# Editing a minibinder against an acylneuraminate cytidylyltransferase family protein

A helical tryptophan offers its broad indole ring to a binder at one site on the target, an acylneuraminate cytidylyltransferase family protein from Alphaproteobacteria. All structures and binding outcomes described here are computed predictions, and none comes from an assay.

Target sequence: MKLAAVIVSRKDSVRIQYKSRKKIKNQSLVERKISQLKKVKSLNKIYLGTNDLSLKKLSKKYKINFVKRENKYCDEKKTSANQMVKNMLKFVDADIILWAHPTNPFIDHKIYEKAIKLFKRSTKKFDSLFSATLIKNHFWSHKKKPINHNPFSKKHIVSSKLPAIFAQNGGIFIRFKKDMIKDGRFVGNKPYIFSVNEIEGWDLDHPWQLETARTLVKFKYVK

Starting binder: SRRFGTVRLRVRRSEIRRARRFFDALAERLGLDPSDPDAYHINLFRLSKNRYLVFFVFDERKIKN

Here is the predicted structure of the unmutated complex.
Amino acid sequence: MKLAAVIVSRKDSVRIQYKSRKKIKNQSLVERKISQLKKVKSLNKIYLGTNDLSLKKLSKKYKINFVKRENKYCDEKKTSANQMVKNMLKFVDADIILWAHPTNPFIDHKIYEKAIKLFKRSTKKFDSLFSATLIKNHFWSHKKKPINHNPFSKKHIVSSKLPAIFAQNGGIFIRFKKDMIKDGRFVGNKPYIFSVNEIEGWDLDHPWQLETARTLVKFKYVK
Amino acid sequence: SRRFGTVRLRVRRSEIRRARRFFDALAERLGLDPSDPDAYHINLFRLSKNRYLVFFVFDERKIKN
């Protein structure tokens, strides 16, 4: 069975302007993700889909497949995410899709290989895989009151009794192409939840998250 | 409405001081005022015998880019 990674990006972003061009360790987020995926030996093909034609040079540099995305599929106000996924997959020649967002910069090739292996051996029970982080959260009300903790206490708070939740981080989605193109969804009805830690699953949606990622690299908590 | 950001580091006991220095540096990079009690907080939680969570929580509206 043929396995392809799909990276999508667009020329502009709402919360981080030109997000795909922002850099960590002198590489744009898109280039960083491409270089990580090129190390994944289980992948047969890598596709970069974008409406930013300046990125075609990256597809040539790394010898990956380039897909020009029409602007309407990059506009969330005009086209649903499901329609965008269905359209993108028309250009992808594969049986299994690994959807990899550049905004999770610390999902490396070792993590992708582990996720692929788990998906392939679990297809009798699970129809998809997504990455998540198990979180024991300290919840706050909108009135600035803690719900289940006191973070301003002078005493240590034992966190082992806090409820834990899987928080989907968008870093990894794996599904059969035939299913994903049919409904445009990354996650099927019987997903495998693939656990990653908070750093591995770090997501870049707001400018402070990008600054956090850069600080994590500077302090060598992550490469 | 109001939004809190959080960053968490899981560390051994011997690494707690380094993690606090990391969050002090991050607060500075975000322009969060350490003298403002509503800007941010660095909390320490014990997870197990030698496992700790250093928990940074801040008000996103207090960030100065």
């Amino acid at each position: 069975m043929k396995l392809a990674a799909v990276i999508v990006s667009r020329k502009d972003s709402v919360r981080i302007q030109y997000k795909s061009r922002k850099k960590i360790k002198n590489q744009s987020l898109v280039e960083r993700k491409i270089s990580q995926l090129k190390k994944v030996k289980s992948l047969n093909k890598i596709y970069l889909g974008t409406n930013d034609l300046s990125l075609k040079k990256l597809s040539k540099k790394y010898k990956i497949n380039f897909v020009k995305r029409e602007n309407k599929y990059c506009d969330e106000k005009k086209t649903s995410a499901n329609q965008m996924v269905k359209n993108m997959l028309k250009f992808v020649d594969a049986d299994i899709i690994l959807w990899a967002h550049p905004t999770n910069p610390f999902i490396d090739h070792k993590i992708y290989e582990k996720a692929i292996k788990l998906f392939k051996r679990s297809t009798k029970k699970f129809d998809s895989l997504f990455s998540a982080t198990l979180i024991k959260n300290h919840f706050w009300s909108h009135k600035k009151k803690p719900i289940n903790h006191n973070p301003f206490s002078k005493k240590h708070i034992v966190s082992s009794k806090l409820p834990a939740i899987f928080a989907q981080n968008g870093g990894i989605f794996i599904r059969f192409k035939k299913d994903m193109i049919k409904d445009g969804r990354f996650v099927g009805n019987k997903p495998y939840i693939f656990s990653v830690n908070e750093i591995e699953g770090w997501d870049l949606d707001h400018p402070w998250q990008l600054e956090t990622a850069r600080t994590l690299v500077k302090f060598k908590y992550v490469k | 409405s109001r939004r809190f950001g959080t960053v968490r580091l899981r560390v051994r006991r011997s690494e707690i001081r380094r993690a606090r220095r990391f969050f002090d540096a991050l607060a500075e990079r975000l322009g969060l005022d350490p003298s403002d009690p509503d800007a941010y907080h660095i909390n320490l939680f014990r997870l197990s015998k030698n496992r700790y969570l250093v928990f940074f929580v801040f008000d996103e509206r207090k960030i100065k880019n």

The binder has 65 residues, so every higher residue number below belongs to the target. Initially, binder Leu30, Phe58, Glu60 and Ile63 surround the tryptophan, Trp208. The binder's first helix lies along the target from there to Tyr221, while its first strand meets Glu198, Ile199 and Trp202. Each mutant is compared with the baseline, the best design so far.

## 1. L9F, R10S, A19E and P37S

In the first strand, Leu9 rests against Ile199 and Tyr221, and Arg10 pairs with Glu198. Helical Ala19 grazes Tyr221, while loop residue Pro37 has no stable contact. Following these edits, the complex shows greatly impaired predicted binding. The binder adopts another pose, with none of the new residues engaged. Phenylalanine may be too bulky at position 9, although its effect is not isolated.

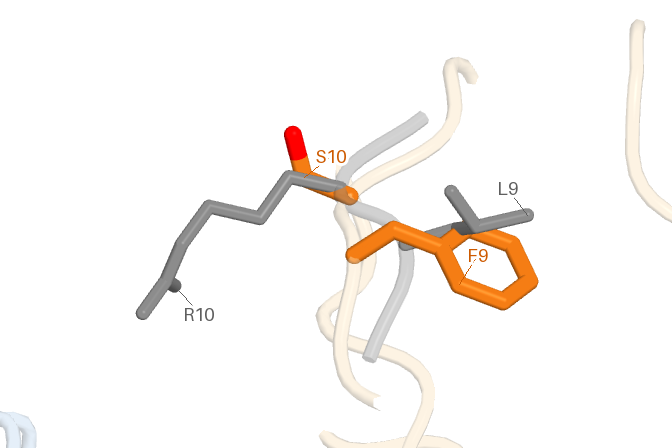
R10S and L9F with the old binder overlaid on the new pose, old side chains gray and new ones orange; target residues, otherwise blue, are too distant to appear. Throughout, dashed lines are the polar contacts of just the one model drawn; a bond that most other predictions lack is treated as absent in the text.

## 2. R2H and R18K

Loop residue Arg2 has no lasting partner, whereas helical Arg18 hydrogen-bonds to the Phe219 backbone and leans on Tyr221. The substitutions are roughly neutral for predicted affinity and are not retained. Lys18 preserves both interactions and also packs against Phe219, suggesting that another long hydrogen-bond donor serves equally well.

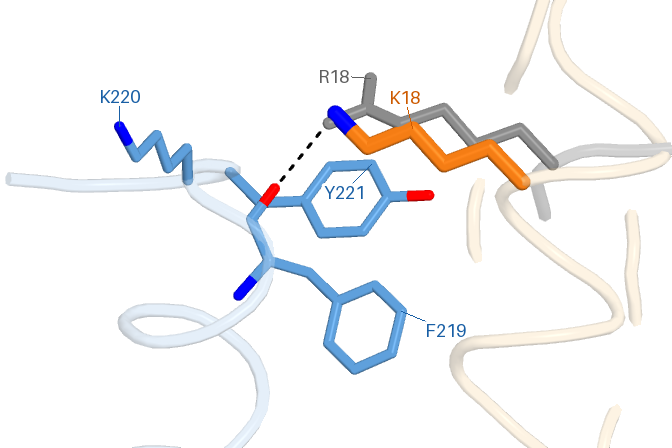
R18K beside target Phe219, Lys220 and Tyr221.

## 3. A25E and E60R

Helical Ala25 touches Phe219, and loop residue Glu60 lies against Trp208 and hydrogen-bonds to it. These edits yield a binder predicted to be tighter, which becomes the baseline. Glu25 keeps the Phe219 contact and adds a salt bridge to Lys218, while Arg60 hydrogen-bonds to His206. The new carboxylate plausibly offsets repulsion between Lys218 and binder Arg29, though either edit could supply the gain.

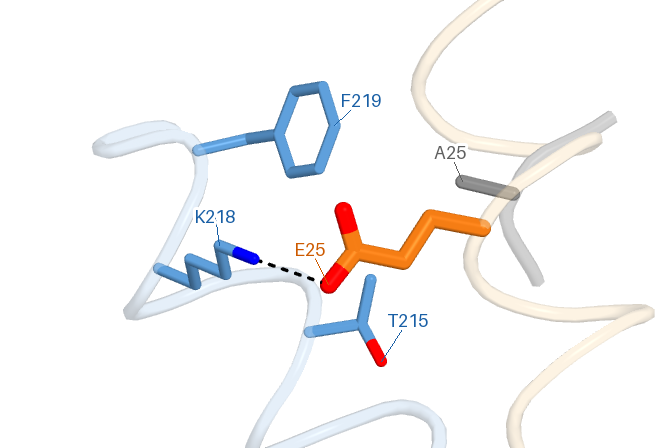
A25E beside target Thr215, Lys218 and Phe219.

## 4. R10Y, R18H, R21A and Y40M

Arg10 pairs with Glu198, Arg18 engages Phe219, and helical Arg21 brushes the same residue. Tyr40, in the second strand, has no stable contact. Following these edits, modelled binding improves, and all four are carried forward. In a shifted pose, Tyr10 hydrogen-bonds to Asn137, while His18 packs against Phe219 and Tyr221. Both His18 and the Ala19 backbone hydrogen-bond to Tyr221, and binder His41 and Phe45 reach Phe152 and His138. Together these gains may outweigh the lost salt bridge.

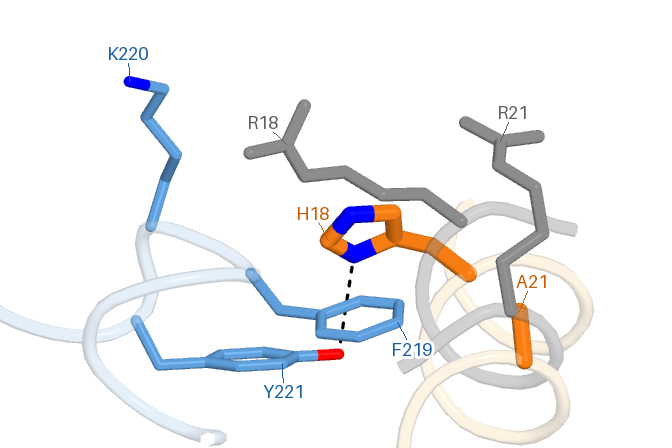
R18H and R21A beside target Phe219, Lys220 and Tyr221.

## 5. R8H, R29H and V57F

Strand residue Arg8 and helical Arg29 form salt bridges with Glu198 and Glu211, respectively; Val57, in the third strand, is unengaged. The substitutions sharply reduce predicted affinity. The pose shifts, with His8 hydrogen-bonding to Glu198 and His29 scarcely reaching Glu211. Histidine is shorter than arginine and mostly neutral, so the loss of both charge pairs is a likely cause.

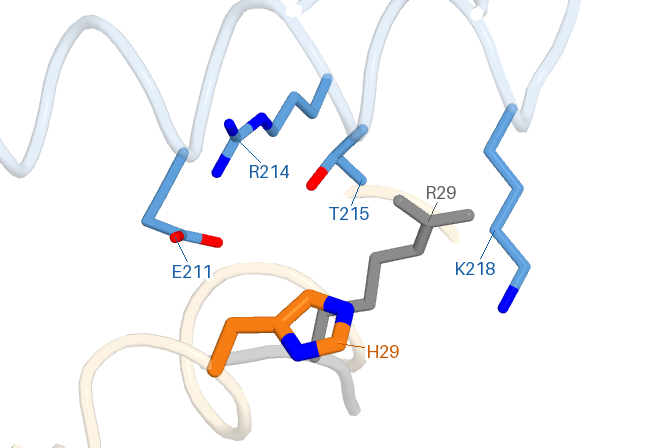
R29H beside target Glu211, Arg214, Thr215 and Lys218.

## 6. F22R and F55A

Helical Phe22 nestles among Thr215, Leu216, Phe219 and Tyr221, while Phe55 in the third strand grazes Pro151. These edits yield a binder predicted to be looser. It docks differently, and neither new residue holds a contact. A charged arginine probably suits the largely nonpolar pocket around position 22 poorly.

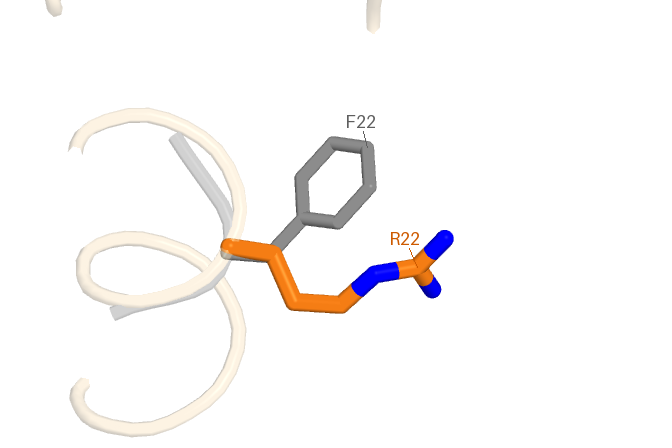
F22R with the old binder overlaid on the new pose and no target residue near enough to draw.

## 7. R8Y, A21I and L26W

Arg8 pairs with Glu198; on the helix, Ala21 brushes Phe219 and Leu26 rests on Thr212. Following these edits, predicted binding is severely impaired. No reliable pose emerges, so new contacts cannot explain the result. Lost charge at position 8 and crowding by tryptophan at 26 are both possibilities.

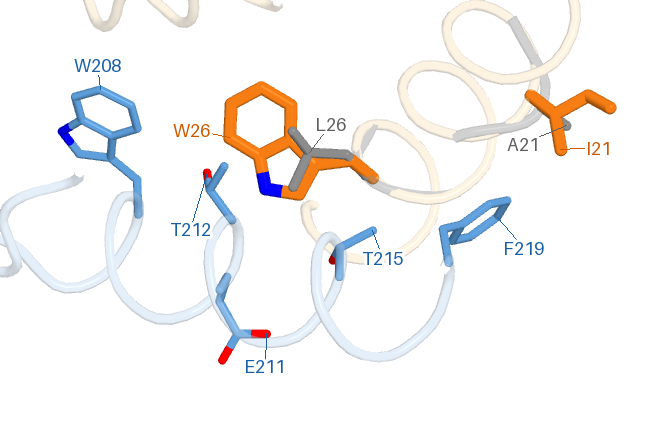
L26W and A21I with target Trp208, Glu211, Thr212, Thr215 and Phe219.

## 8. T6D, R8K and F58Y

In the strands, Thr6 skims Trp202 and Trp208, Arg8 pairs with Glu198, and Phe58 lies against Trp208. The substitutions greatly reduce computed affinity. The binder's placement is uncertain, but an acid and a hydroxyl may be costly to bury near the tryptophans, and lysine may not reproduce arginine's geometry.

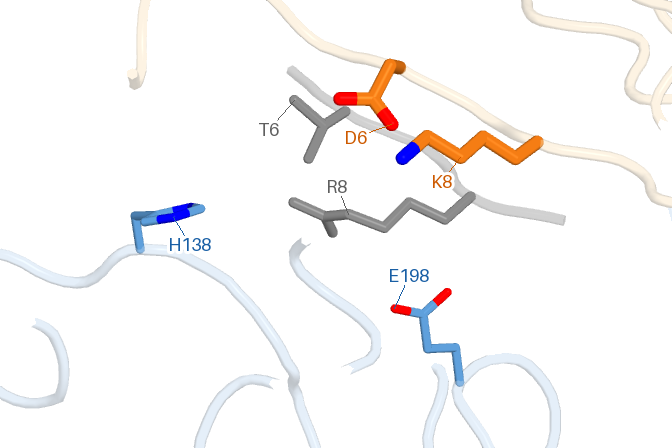
R8K and T6D with target His138 and Glu198.

## 9. F4M, F22I, L44F and F58Y

Phe4, in the first strand, contacts Phe152, Phe22 fills its pocket, and Phe58 meets Trp208. Leu44, in the second strand, has no regular partner. These edits yield a far looser binder in the prediction, without a dependable pose. Altering three aromatic contacts at once may disrupt too much packing.

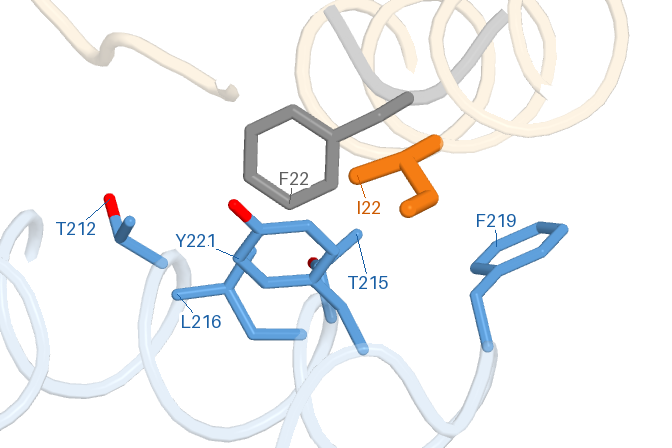
F22I with target Thr212, Thr215, Leu216, Phe219 and Tyr221.

## 10. G5N, F22M and L47D

Strand residues Gly5 and Leu47 lightly touch Trp208 and Ser159, respectively, while Phe22 occupies its pocket. Following these edits, the complex shows much weaker modelled binding. Asn5 reaches Trp208 in a shifted pose, but Met22 misses Leu216, and His18 loses Phe219 and Tyr221. Flexible methionine may seat the helix less well than a rigid ring.

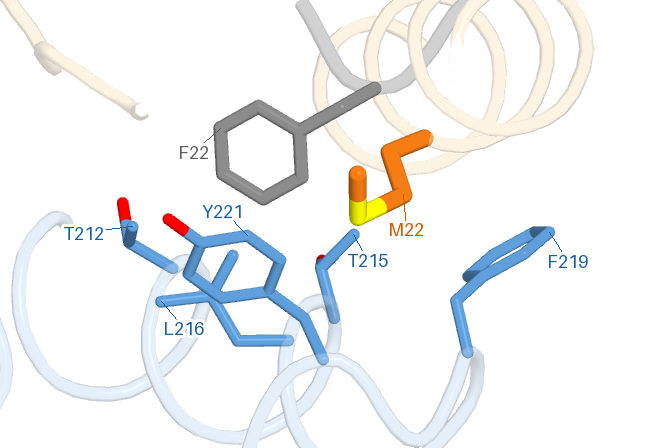
F22M with target Thr212, Thr215, Leu216, Phe219 and Tyr221.

## 11. T6V, F22Y, N43Y and F58L

Thr6 skims the tryptophans, and Asn43 in the second strand grazes Pro151 and Ser153. Phe22 sits in its pocket and Phe58 against Trp208. The substitutions markedly reduce predicted affinity and leave the pose unresolved. The pocket may not accommodate a tyrosine hydroxyl, but no single edit can be blamed.

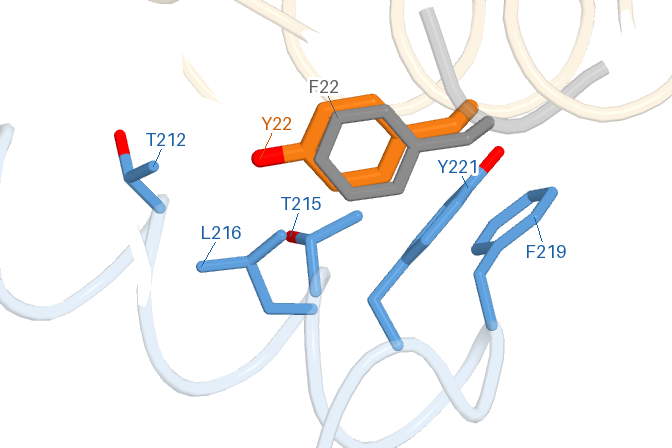
F22Y with target Thr212, Thr215, Leu216, Phe219 and Tyr221.

## 12. S48G, F55R and F58L

Among these strand residues, Ser48 is unengaged, Phe55 brushes Pro151, and Phe58 contacts Trp208. The edits yield a tighter predicted binder, the new baseline. Leu58 still meets Trp208, while Gly48 and Arg55 hold no contacts. A shift in pose brings Val7 onto Trp208 and Leu26 onto Glu211, releasing the His41 and Phe45 contacts. The smaller leucine may let the binder settle around the indole, although the other edits could contribute.

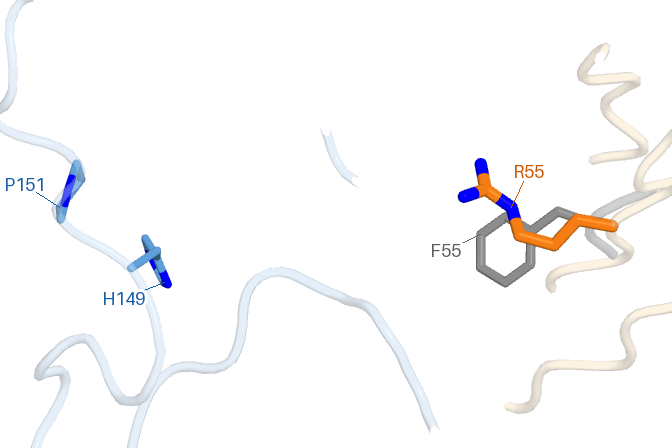
F55R with target His149 and Pro151.

## 13. R8M, L30F and I63D

Arg8 pairs with Glu198, helical Leu30 touches Trp208 and Glu211, and loop residue Ile63 rests on Trp208. Following these edits, predicted binding deteriorates greatly. Phe30 keeps both partners, but Met8 hardly reaches Glu198, Asp63 disengages, and Val7 loses Trp208. The missing salt bridge and thinner nonpolar cover on the indole probably both matter.

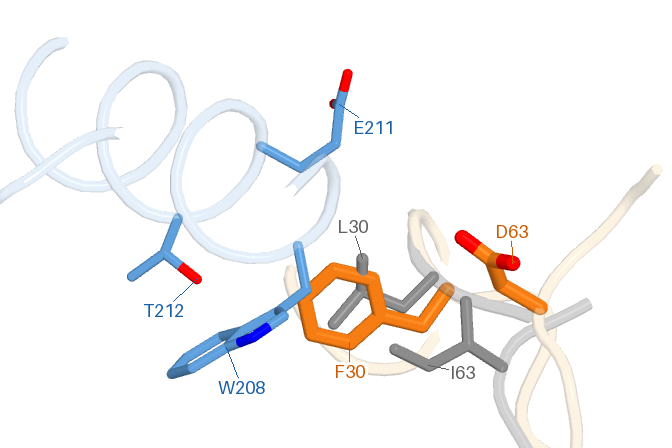
L30F and I63D with target Trp208, Glu211 and Thr212.

## 14. H18F and R29Y

His18 contacts Phe219 and hydrogen-bonds to Tyr221, while Arg29 pairs with Glu211. The substitutions steeply reduce expected affinity, and the binder cannot be placed reliably. Phenylalanine cannot supply that hydrogen bond, nor tyrosine that salt bridge, which may account for the decline.

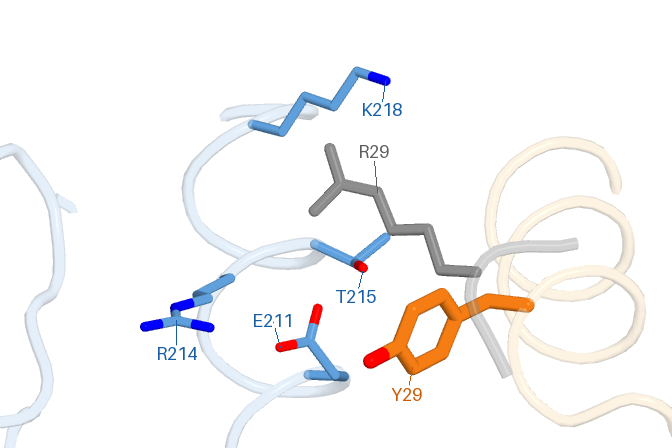
R29Y with target Glu211, Arg214, Thr215 and Lys218.

## 15. V7I, R8K, H18Y and R29Y

Val7 packs against Trp202, Trp208 and Thr212, His18 meets Phe219 and Tyr221, and both arginines pair with their glutamates. These edits yield a much looser binder in the computation. No trustworthy pose is available to explain this, though added bulk at positions 7 and 18 and disturbed charge pairing are plausible causes.

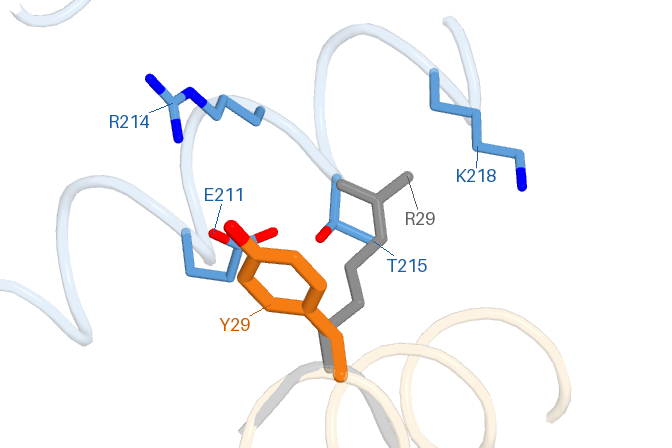
R29Y overlaid on the earlier design's pose, with target Glu211, Arg214, Thr215 and Lys218.

## The resulting design and the target's preferences

The best design is mutant 12, which carries R10Y, R18H, R21A, A25E, Y40M, S48G, F55R, F58L and E60R. It is predicted to bind far better than the starting binder, through a confidently modelled interface.

Final binder: SRRFGTVRLYVRRSEIRHARAFFDELAERLGLDPSDPDAMHINLFRLGKNRYLVRFVLDRRKIKN

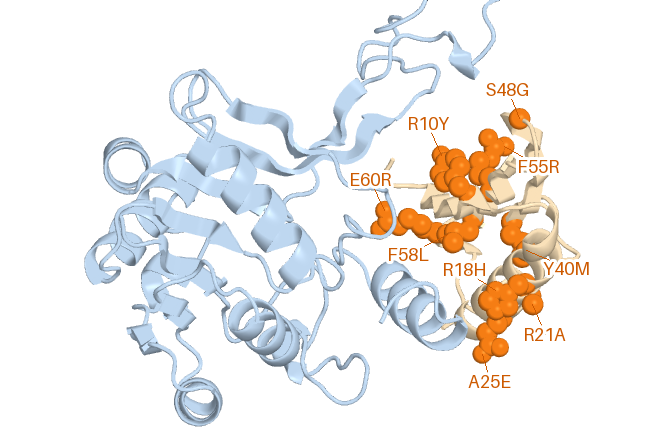
The final complex, with the target pale blue, the binder pale orange and side chains that differ from the start as orange spheres.

Because every mutant combines edits, preferences at single positions remain inferences. The predictions favor nonpolar cover for target Trp208, supplied by binder Val7, Leu30, Leu58 and Ile63, with Leu26 against Thr212 and Leu9 against Tyr221. They also favor phenylalanine at position 22, among Thr215, Leu216, Phe219 and Tyr221.

Around this core, the favored polar residues are Arg8 facing Glu198, Arg29 facing Glu211, Glu25 facing Lys218 and Arg60 reaching His206, together with a compact hydrogen-bonding ring, His18, beside Tyr221. The predictions argue against replacing Phe22, Arg8 or Arg29, even conservatively where that was tried, since every mutant that does so fares worse. They likewise discourage larger rings at position 18, extra bulk at 9 or 26, and an acid in place of Ile63 beside the tryptophan.